Target, a DUF721 domain-containing protein from Acidobacteriota: MASALRRARAGEGPVLAWPLACGSTVAERTRAVDFAQGVLRVEVPDVGWRKELQSFAPQYLAVINRYVGESVKRIEFILAGQQLADRADKNGRSTRV

Starting nanobody, numbered sequentially like the target: DVQLQASGGGSVQAGGSLRLSCVASQNILSLAFLGWYRQVPGSQRERVALIHDDNINYAGSVEGRFTISRDNAKNSIYLQMNNLKPEDSAVYYCRALFSGDYWGQGTQVTVSS

Co-folded model of the target and the binder:
């Protein structure tokens, strides 16, 4: 795990480290989907989960950055449907009705 | 689907202690978030203490005075409340959040000065 995390420092390391930081029960219902410009984006099931995960974010950041060298500045928790809708809206060529 | 039964509330003088208990109707090892919230009339429920896996989070106003713990064999979580203050007076609710969002019926804590 550690060497794979070091090899992935261009963008994959924080995504791979998320399950280690949040623990298995949370990892089963969340998914780290993107890391860019210091922001790790994590899909969560609903607004209730987002609220509670936000309260733990400093603890998660401390663990993740131990593995990936302080590259993560914050975690953004997004609703699963919102990530797909946001990407489609930004594409401009989406044929989604 | 998950039933939660909270108990242990009561009246105490400032500086006193209380221990709240919450028993779940199913195995708490499979639950993601377990914790205690409180509510005063006219306000929203606020988080007091929350635990998932090995992570614990306390509201700043109770840190150092309150301790959340769990006993997996008894499907229970506890809130040990020490050095109680009048502002801790509220109805205390236990909560389980995982595939569903479940709340106990609450137990009243009253701290007199």
């Amino acid at each position: 795990m550690a060497s794979a995390l070091r090899r992935a420092r261009a963008g994959e390391g924080p995504v791979l480290a998320w399950p280690l930081a949040c623990g298995s029960t949370v990892a089963e219902r969340t998914r780290a989907v993107d890391f860019a410009q210091g922001v790790l984006r994590v899909e969560v099931p609903d607004v209730g989960w987002r609220k509670e995960l936000q309260s733990f974010a400093p603890q998660y950041l401390a663990v993740i950055n131990r593995y990936v060298g302080e590259s993560v500045k914050r975690i953004e928790f997004i609703l699963a449907g919102q990530q797909l809708a946001d990407r489609a809206d930004k594409n401009g060529r989406s044929t989604r009705v | 689907d998950v039933q939660l039964q909270a108990s242990g509330g009561g009246s105490v003088q400032a500086g006193g202690s209380l221990r709240l208990s919450c028993v779940a109707s199913q195995n708490i090892l499979s639950l993601a978030f377990l914790g205690w919230y409180r509510q005063v009339p006219g306000s929203q429920r606020e988080r007091v203490a929350l635990i998932h896996d090995d992570n614990i989070n306390y509201a700043g106003s109770v840190e150092g005075r309150f301790t959340i713990s769990r006993d997996n064999a008894k499907n229970s979580i506890y809130l040990q409340m020490n050095n109680l203050k009048p502002e801790d007076s509220a109805v205390y609710y236990c909560r389980a959040l995982f595939s569903g969002d479940y709340w106990g019926q609450g137990t009243q804590v009253t701290v007199s000065s």

All structures and outcomes here are computed predictions, and none has been confirmed by experiment.

## Mutant 1: D53H/N57Q

D53H/N57Q, in CDR2, scores far below the starting design. Binder D53 lies against target G23 and T25 and hydrogen-bonds to T25, while binder N57 touches target S55 and F56 and bonds to the S55 backbone. Larger side chains may disrupt these short polar links, but the mutant cannot be placed reliably on the target, so the cause is uncertain.

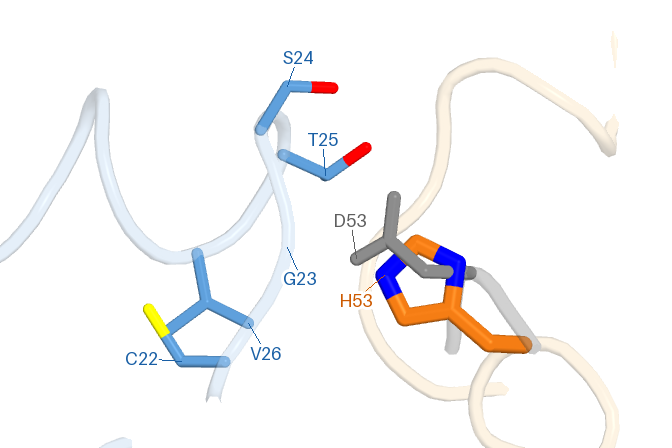
D53H near target G23, S24 and T25, with the old side chain in gray, the new one in orange and target residues in blue. Throughout, dashed lines are the polar contacts of just the one model drawn; the text goes by what most predictions agree on, which may be fewer bonds.

## Mutant 2: A32Y/H52N

With A32Y in CDR1 and H52N in CDR2, computed binding goes down sharply. Binder A32 rests on target W49, and binder H52 meets target V26, F56 and Y60, hydrogen-bonding to Y60. Tyrosine may be too bulky for the alanine's place, though no dependable complex emerges to separate the two effects.

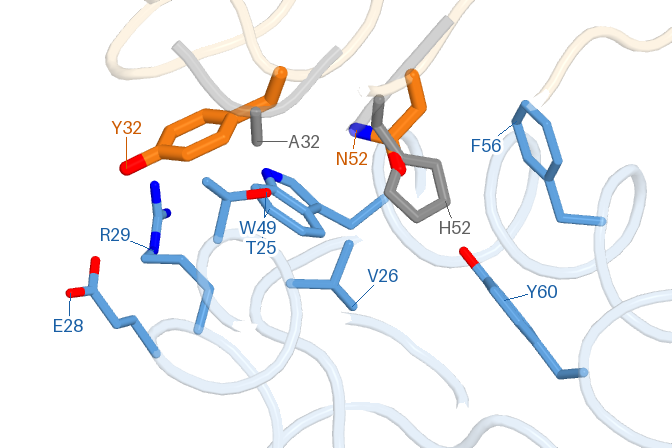
A32Y/H52N with target T25, V26, W49, F56 and Y60.

## Mutant 3: F33N/R95L

F33N/R95L is expected to be a much weaker binder. In CDR1, F33 nestles among target W49, E52, L53 and F56, and in CDR3, R95 forms a salt bridge with target E52. The mutant's placement is unresolved, but giving up both an aromatic ring and a complementary charge plausibly strips the core of the interface.

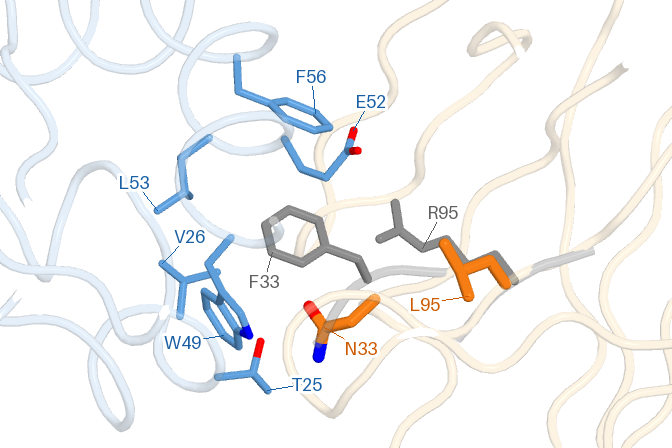
F33N/R95L laid onto the earlier design's pose, with target W49, E52, L53 and F56.

## Mutant 4: D53F/N55V

The CDR2 pair D53F/N55V is computed to be strongly unfavorable. Phenylalanine cannot reproduce the hydrogen bond from binder D53 to target T25, and valine replaces an asparagine that leans on target F56. With no trustworthy model of the bound mutant, neither mutation can be singled out. The starting sequence remains the working design.

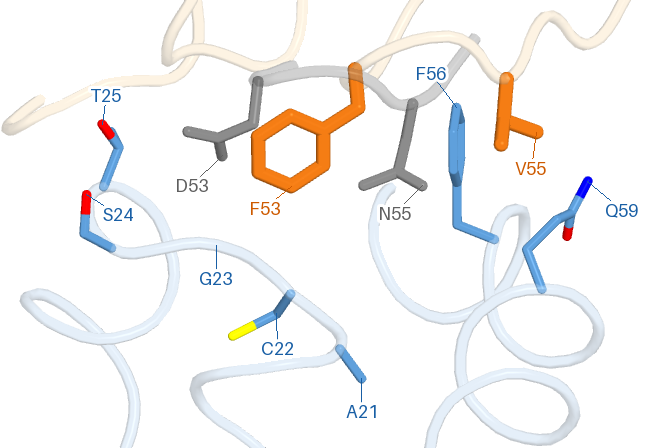
D53F/N55V with target C22, G23, T25 and F56.

## Mutant 5: N55I

N55I is expected to enhance affinity. Like the asparagine, the isoleucine touches target F56, and its hydrocarbon side chain is probably a better partner for that ring. Hydrogen bonds also appear from binder R47 to target S55 and from binder N57 to target Q59. This mutant becomes the working design.

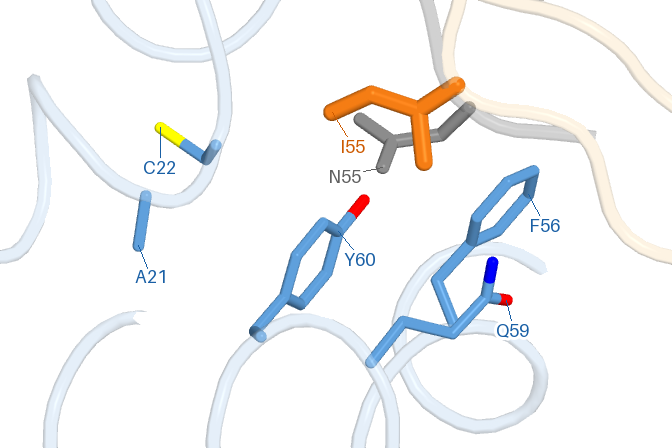
N55I with target C22, F56, Q59 and Y60.

## Mutant 6: S30K

S30K, in CDR1, scores about level with the working design. Neither serine nor lysine makes lasting contact with the target, so the added charge apparently finds no partner. The working design keeps S30.

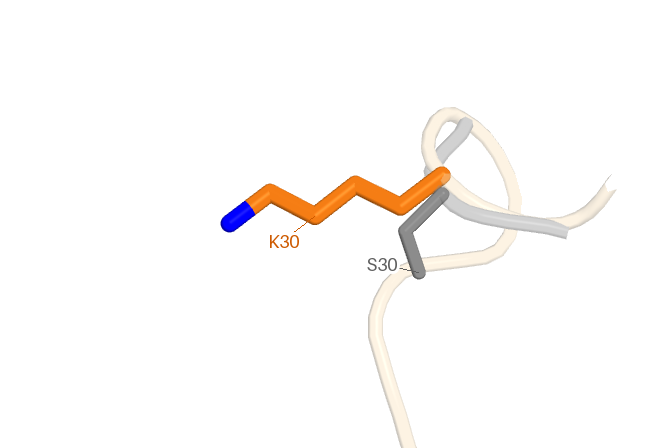
S30K, with no target residue close enough to be drawn.

## Mutant 7: H52N

On its own, H52N is expected to reduce affinity greatly. The asparagine preserves the contact with target F56 and the hydrogen bond to target Y60, but no longer packs against V26 or Y60. Neighboring binder D53 also loses part of its hold on target T25. In this setting, the histidine ring seems to fill space that the smaller amide cannot.

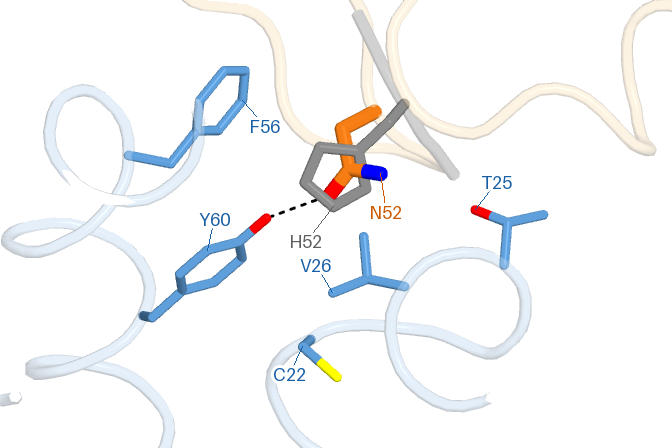
H52N with target T25, V26, F56 and Y60.

## Mutant 8: H52N/S99A

Computed binding falls steeply for H52N/S99A. Binder N52 again gives up packing on target V26 and Y60, and binder D53 loses hydrogen bonds to target T25. In CDR3, position 99 only grazes target R29 as either serine or alanine. The previous mutant shows that H52N is enough to account for the drop.

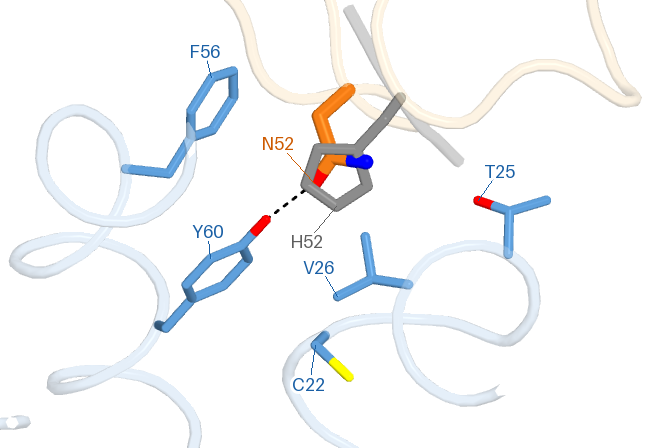
H52N with target C22, T25, V26, F56 and Y60.

## Mutant 9: I55V

I55V scores below the working design. Valine still touches target F56, and binder H52 even gains a hydrogen bond to the backbone of target C22, so the contacts do not explain the loss. One possibility is that a side chain shorter by one carbon covers less of this hydrophobic surface. I55 stays.

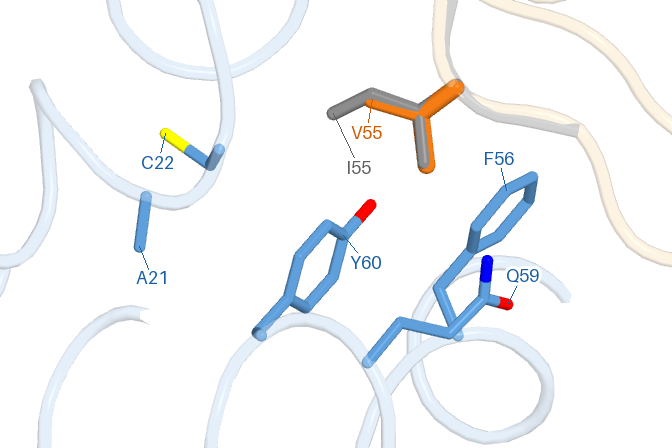
I55V with target C22, F56, Q59 and Y60.

## Mutant 10: L50V/H52N

L50V/H52N, both in CDR2, is computed to be unfavorable. Binder L50 touches target E52 and F56, whereas valine reaches only F56. Binder N52 sheds the same packing as before, while binder I55 picks up target Q59 and Y60, and binder F98 picks up target R29. The loss is milder than with H52N alone, suggesting that V50 helps accommodate the asparagine, but the working design is unchanged.

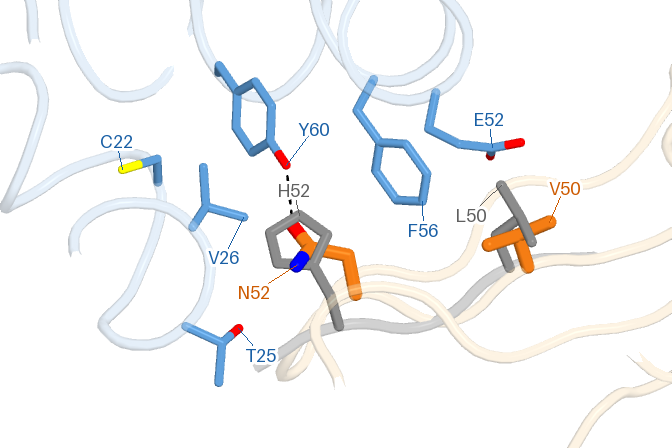
L50V/H52N with target V26, E52, F56 and Y60.

## Mutant 11: L97Q

The CDR3 mutation L97Q is expected to give a far weaker binder. Leucine lies against target W49, while glutamine makes no consistent target contact. Binder I55 gains contacts with target C22 and Y60, but others involving target S55 and T25 disappear. The broad indole ring of W49 appears to need a nonpolar neighbor here.

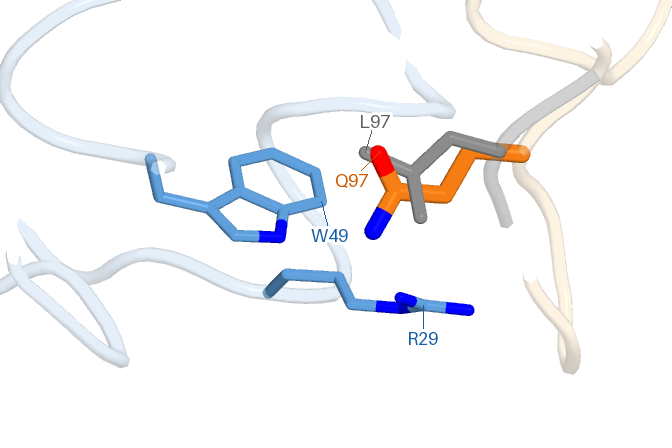
L97Q with target R29 and W49, the old binder laid onto the new pose.

## Mutant 12: N57I

With N57I, computed binding goes down. Isoleucine still sits against target S55 and F56, but cannot make the asparagine's hydrogen bonds to the S55 backbone and Q59. The backbone bond from binder I56 to target Q59 goes too. The substitution that helped at binder position 55 thus hurts at 57, probably because here the amide has polar partners to satisfy.

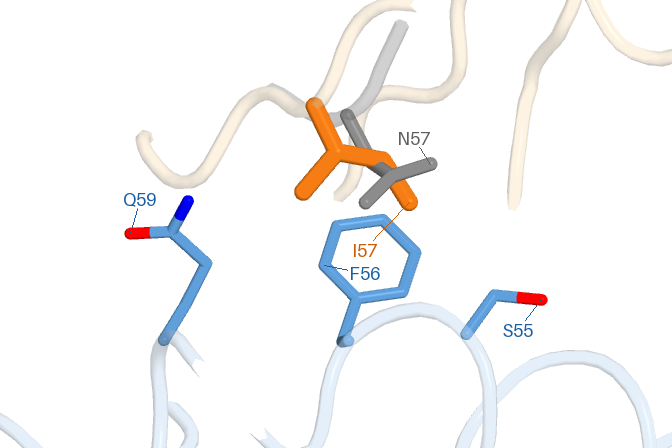
N57I with target S55, F56 and Q59.

## Mutant 13: I55Y/S99A

I55Y/S99A leaves computed binding essentially unchanged. Where isoleucine touches only target F56, tyrosine spreads across A21, C22, F56, Q59 and Y60 and hydrogen-bonds to the A21 backbone. Binder A99 remains peripheral. Binder R47 trades target S55 for a salt bridge with target E52. The contacts leave it unclear why the broader footprint brings no gain, and neither mutation is kept.

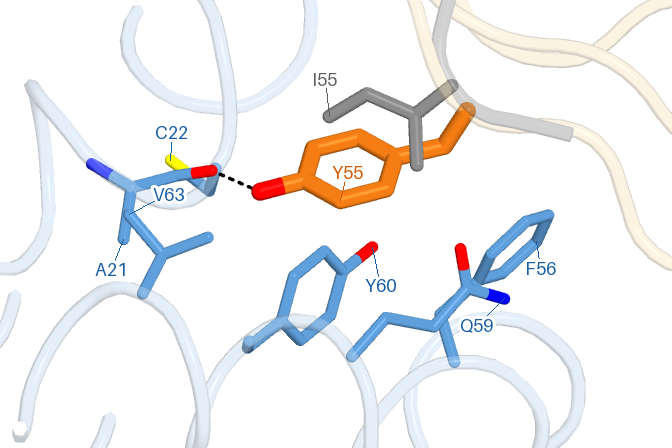
I55Y with target A21, C22, F56, Q59 and Y60.

## Mutant 14: L50V/I55Y

L50V/I55Y scores above the working design. Binder Y55 again bonds to the target A21 backbone and now extends its packing to V63, while binder V50 keeps target F56 and releases E52. Binder F33 gains target V26, and binder F98 gains target R29. Since tyrosine brought no gain alongside S99A, the smaller residue at 50 may let it settle better, although neither mutation is tested alone. Both enter the working design.

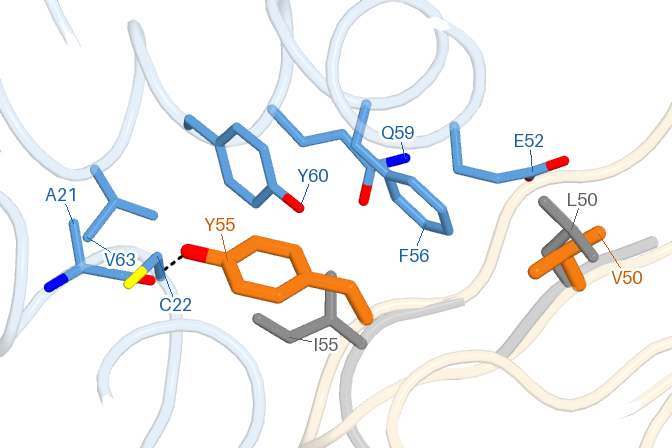
L50V/I55Y with target A21, C22, E52, F56, Y60 and V63.

## Mutant 15: F98G/S99A

F98G/S99A, in CDR3, is computed to be roughly neutral. Glycine loses the phenylalanine's contact with target R29 but retains the backbone hydrogen bond to target W49, and binder position 99 still only brushes R29. The main chain at 98 seems to matter more than the ring in this design. The pair is not carried forward.

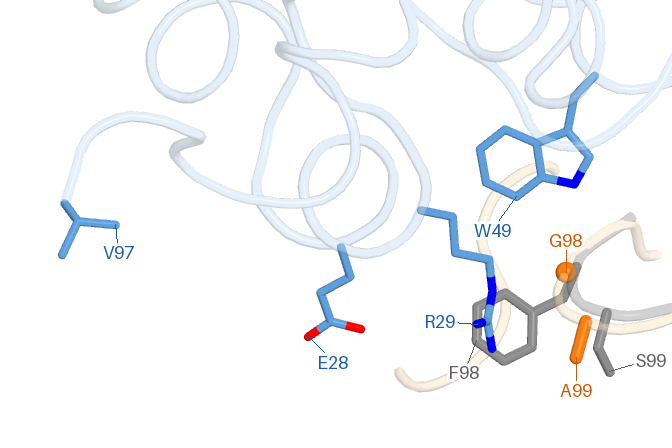
F98G/S99A with target E28, R29 and W49.

## Mutant 16: D53G/Y55N

D53G/Y55N is expected to reduce affinity severely. Binder D53 packs against target G23 and T25 and hydrogen-bonds to T25 and the S24 and T25 backbone, all of which glycine forfeits. Asparagine at 55 keeps only target F56 and Q59 from the tyrosine's wide patch and loses the bond to A21. Either loss could drive the decline.

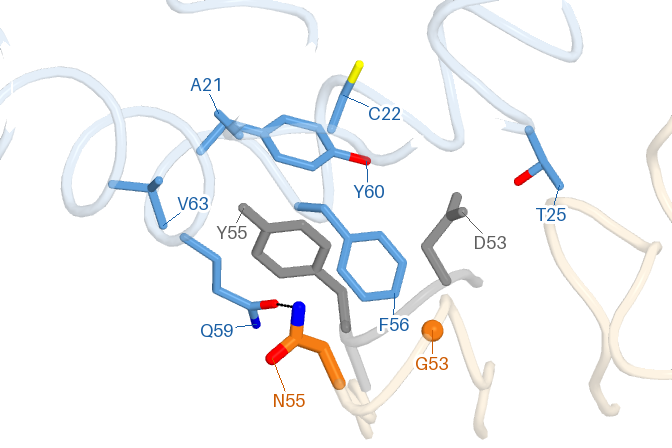
D53G/Y55N with target A21, T25, F56, Q59, Y60 and V63.

## Mutant 17: L31F/H52N

L31F/H52N is expected to be a stronger binder than the working design. In CDR1, position 31 hardly reaches target T25 as leucine or phenylalanine, and binder N52 again keeps only its contact with target F56 and its bond to Y60. Binder A32 and F98 now meet target T25, and F98 also meets E28, while binder F33 and D53 lose some contacts.

The contacts at the mutated positions do not explain the gain. F31 may shift the loops indirectly, or V50 and Y55 may make asparagine acceptable at 52, but this mutant cannot distinguish the two. Both mutations are kept.

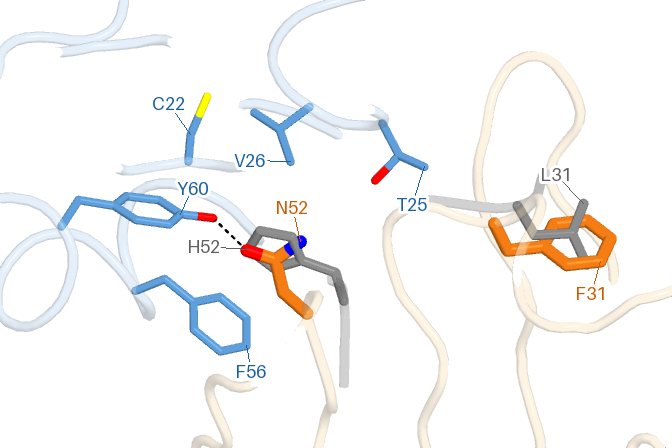
L31F/H52N with target T25, V26, F56 and Y60.

## The resulting design

The best design overall carries L31F/L50V/H52N/N55Y. It scores far above the starting nanobody, and its interface is predicted with confidence.

Final sequence: DVQLQASGGGSVQAGGSLRLSCVASQNILSFAFLGWYRQVPGSQRERVAVINDDYINYAGSVEGRFTISRDNAKNSIYLQMNNLKPEDSAVYYCRALFSGDYWGQGTQVTVSS

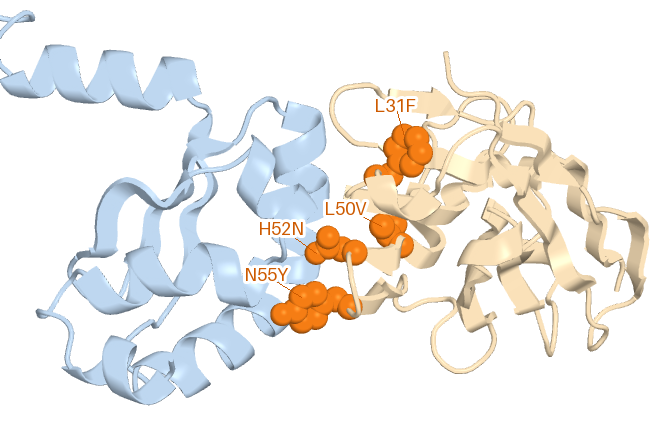
The whole final complex, with the target in pale blue, the binder in pale orange and side chains that differ from the start as orange spheres.

## What this target wants

The predictions favor nonpolar cover for a helical surface built around target W49, F56 and Y60. Binder F33 spans W49 and F56, A32 and L97 lie against W49, and V50 meets F56. At binder position 55, isoleucine outperforms asparagine and valine, and tyrosine paired with V50 does better still, reaching target Y60, V63 and the A21 backbone.

Polar partners complete the interface. In the final model, target E52 forms salt bridges with binder R95 and framework R47 and a hydrogen bond with framework Y37. Binder position 57 favors an asparagine that bonds to the target S55 backbone, and the main chain of binder 56 and 98 bonds to target Q59 and W49, respectively. Binder position 52 bonds to target Y60 as histidine or asparagine, but asparagine comes out ahead only alongside F31, V50 and Y55.

The predictions argue most directly against a polar replacement for binder L97 or a hydrophobic one for N57. Replacing binder F33, R95 or D53, or enlarging A32, also looks risky, although each was tried only in a pair and D53 has no steady target contact in the final model. The mutations tried at binder positions 30 and 99, and removal of the ring at 98, show little predicted effect.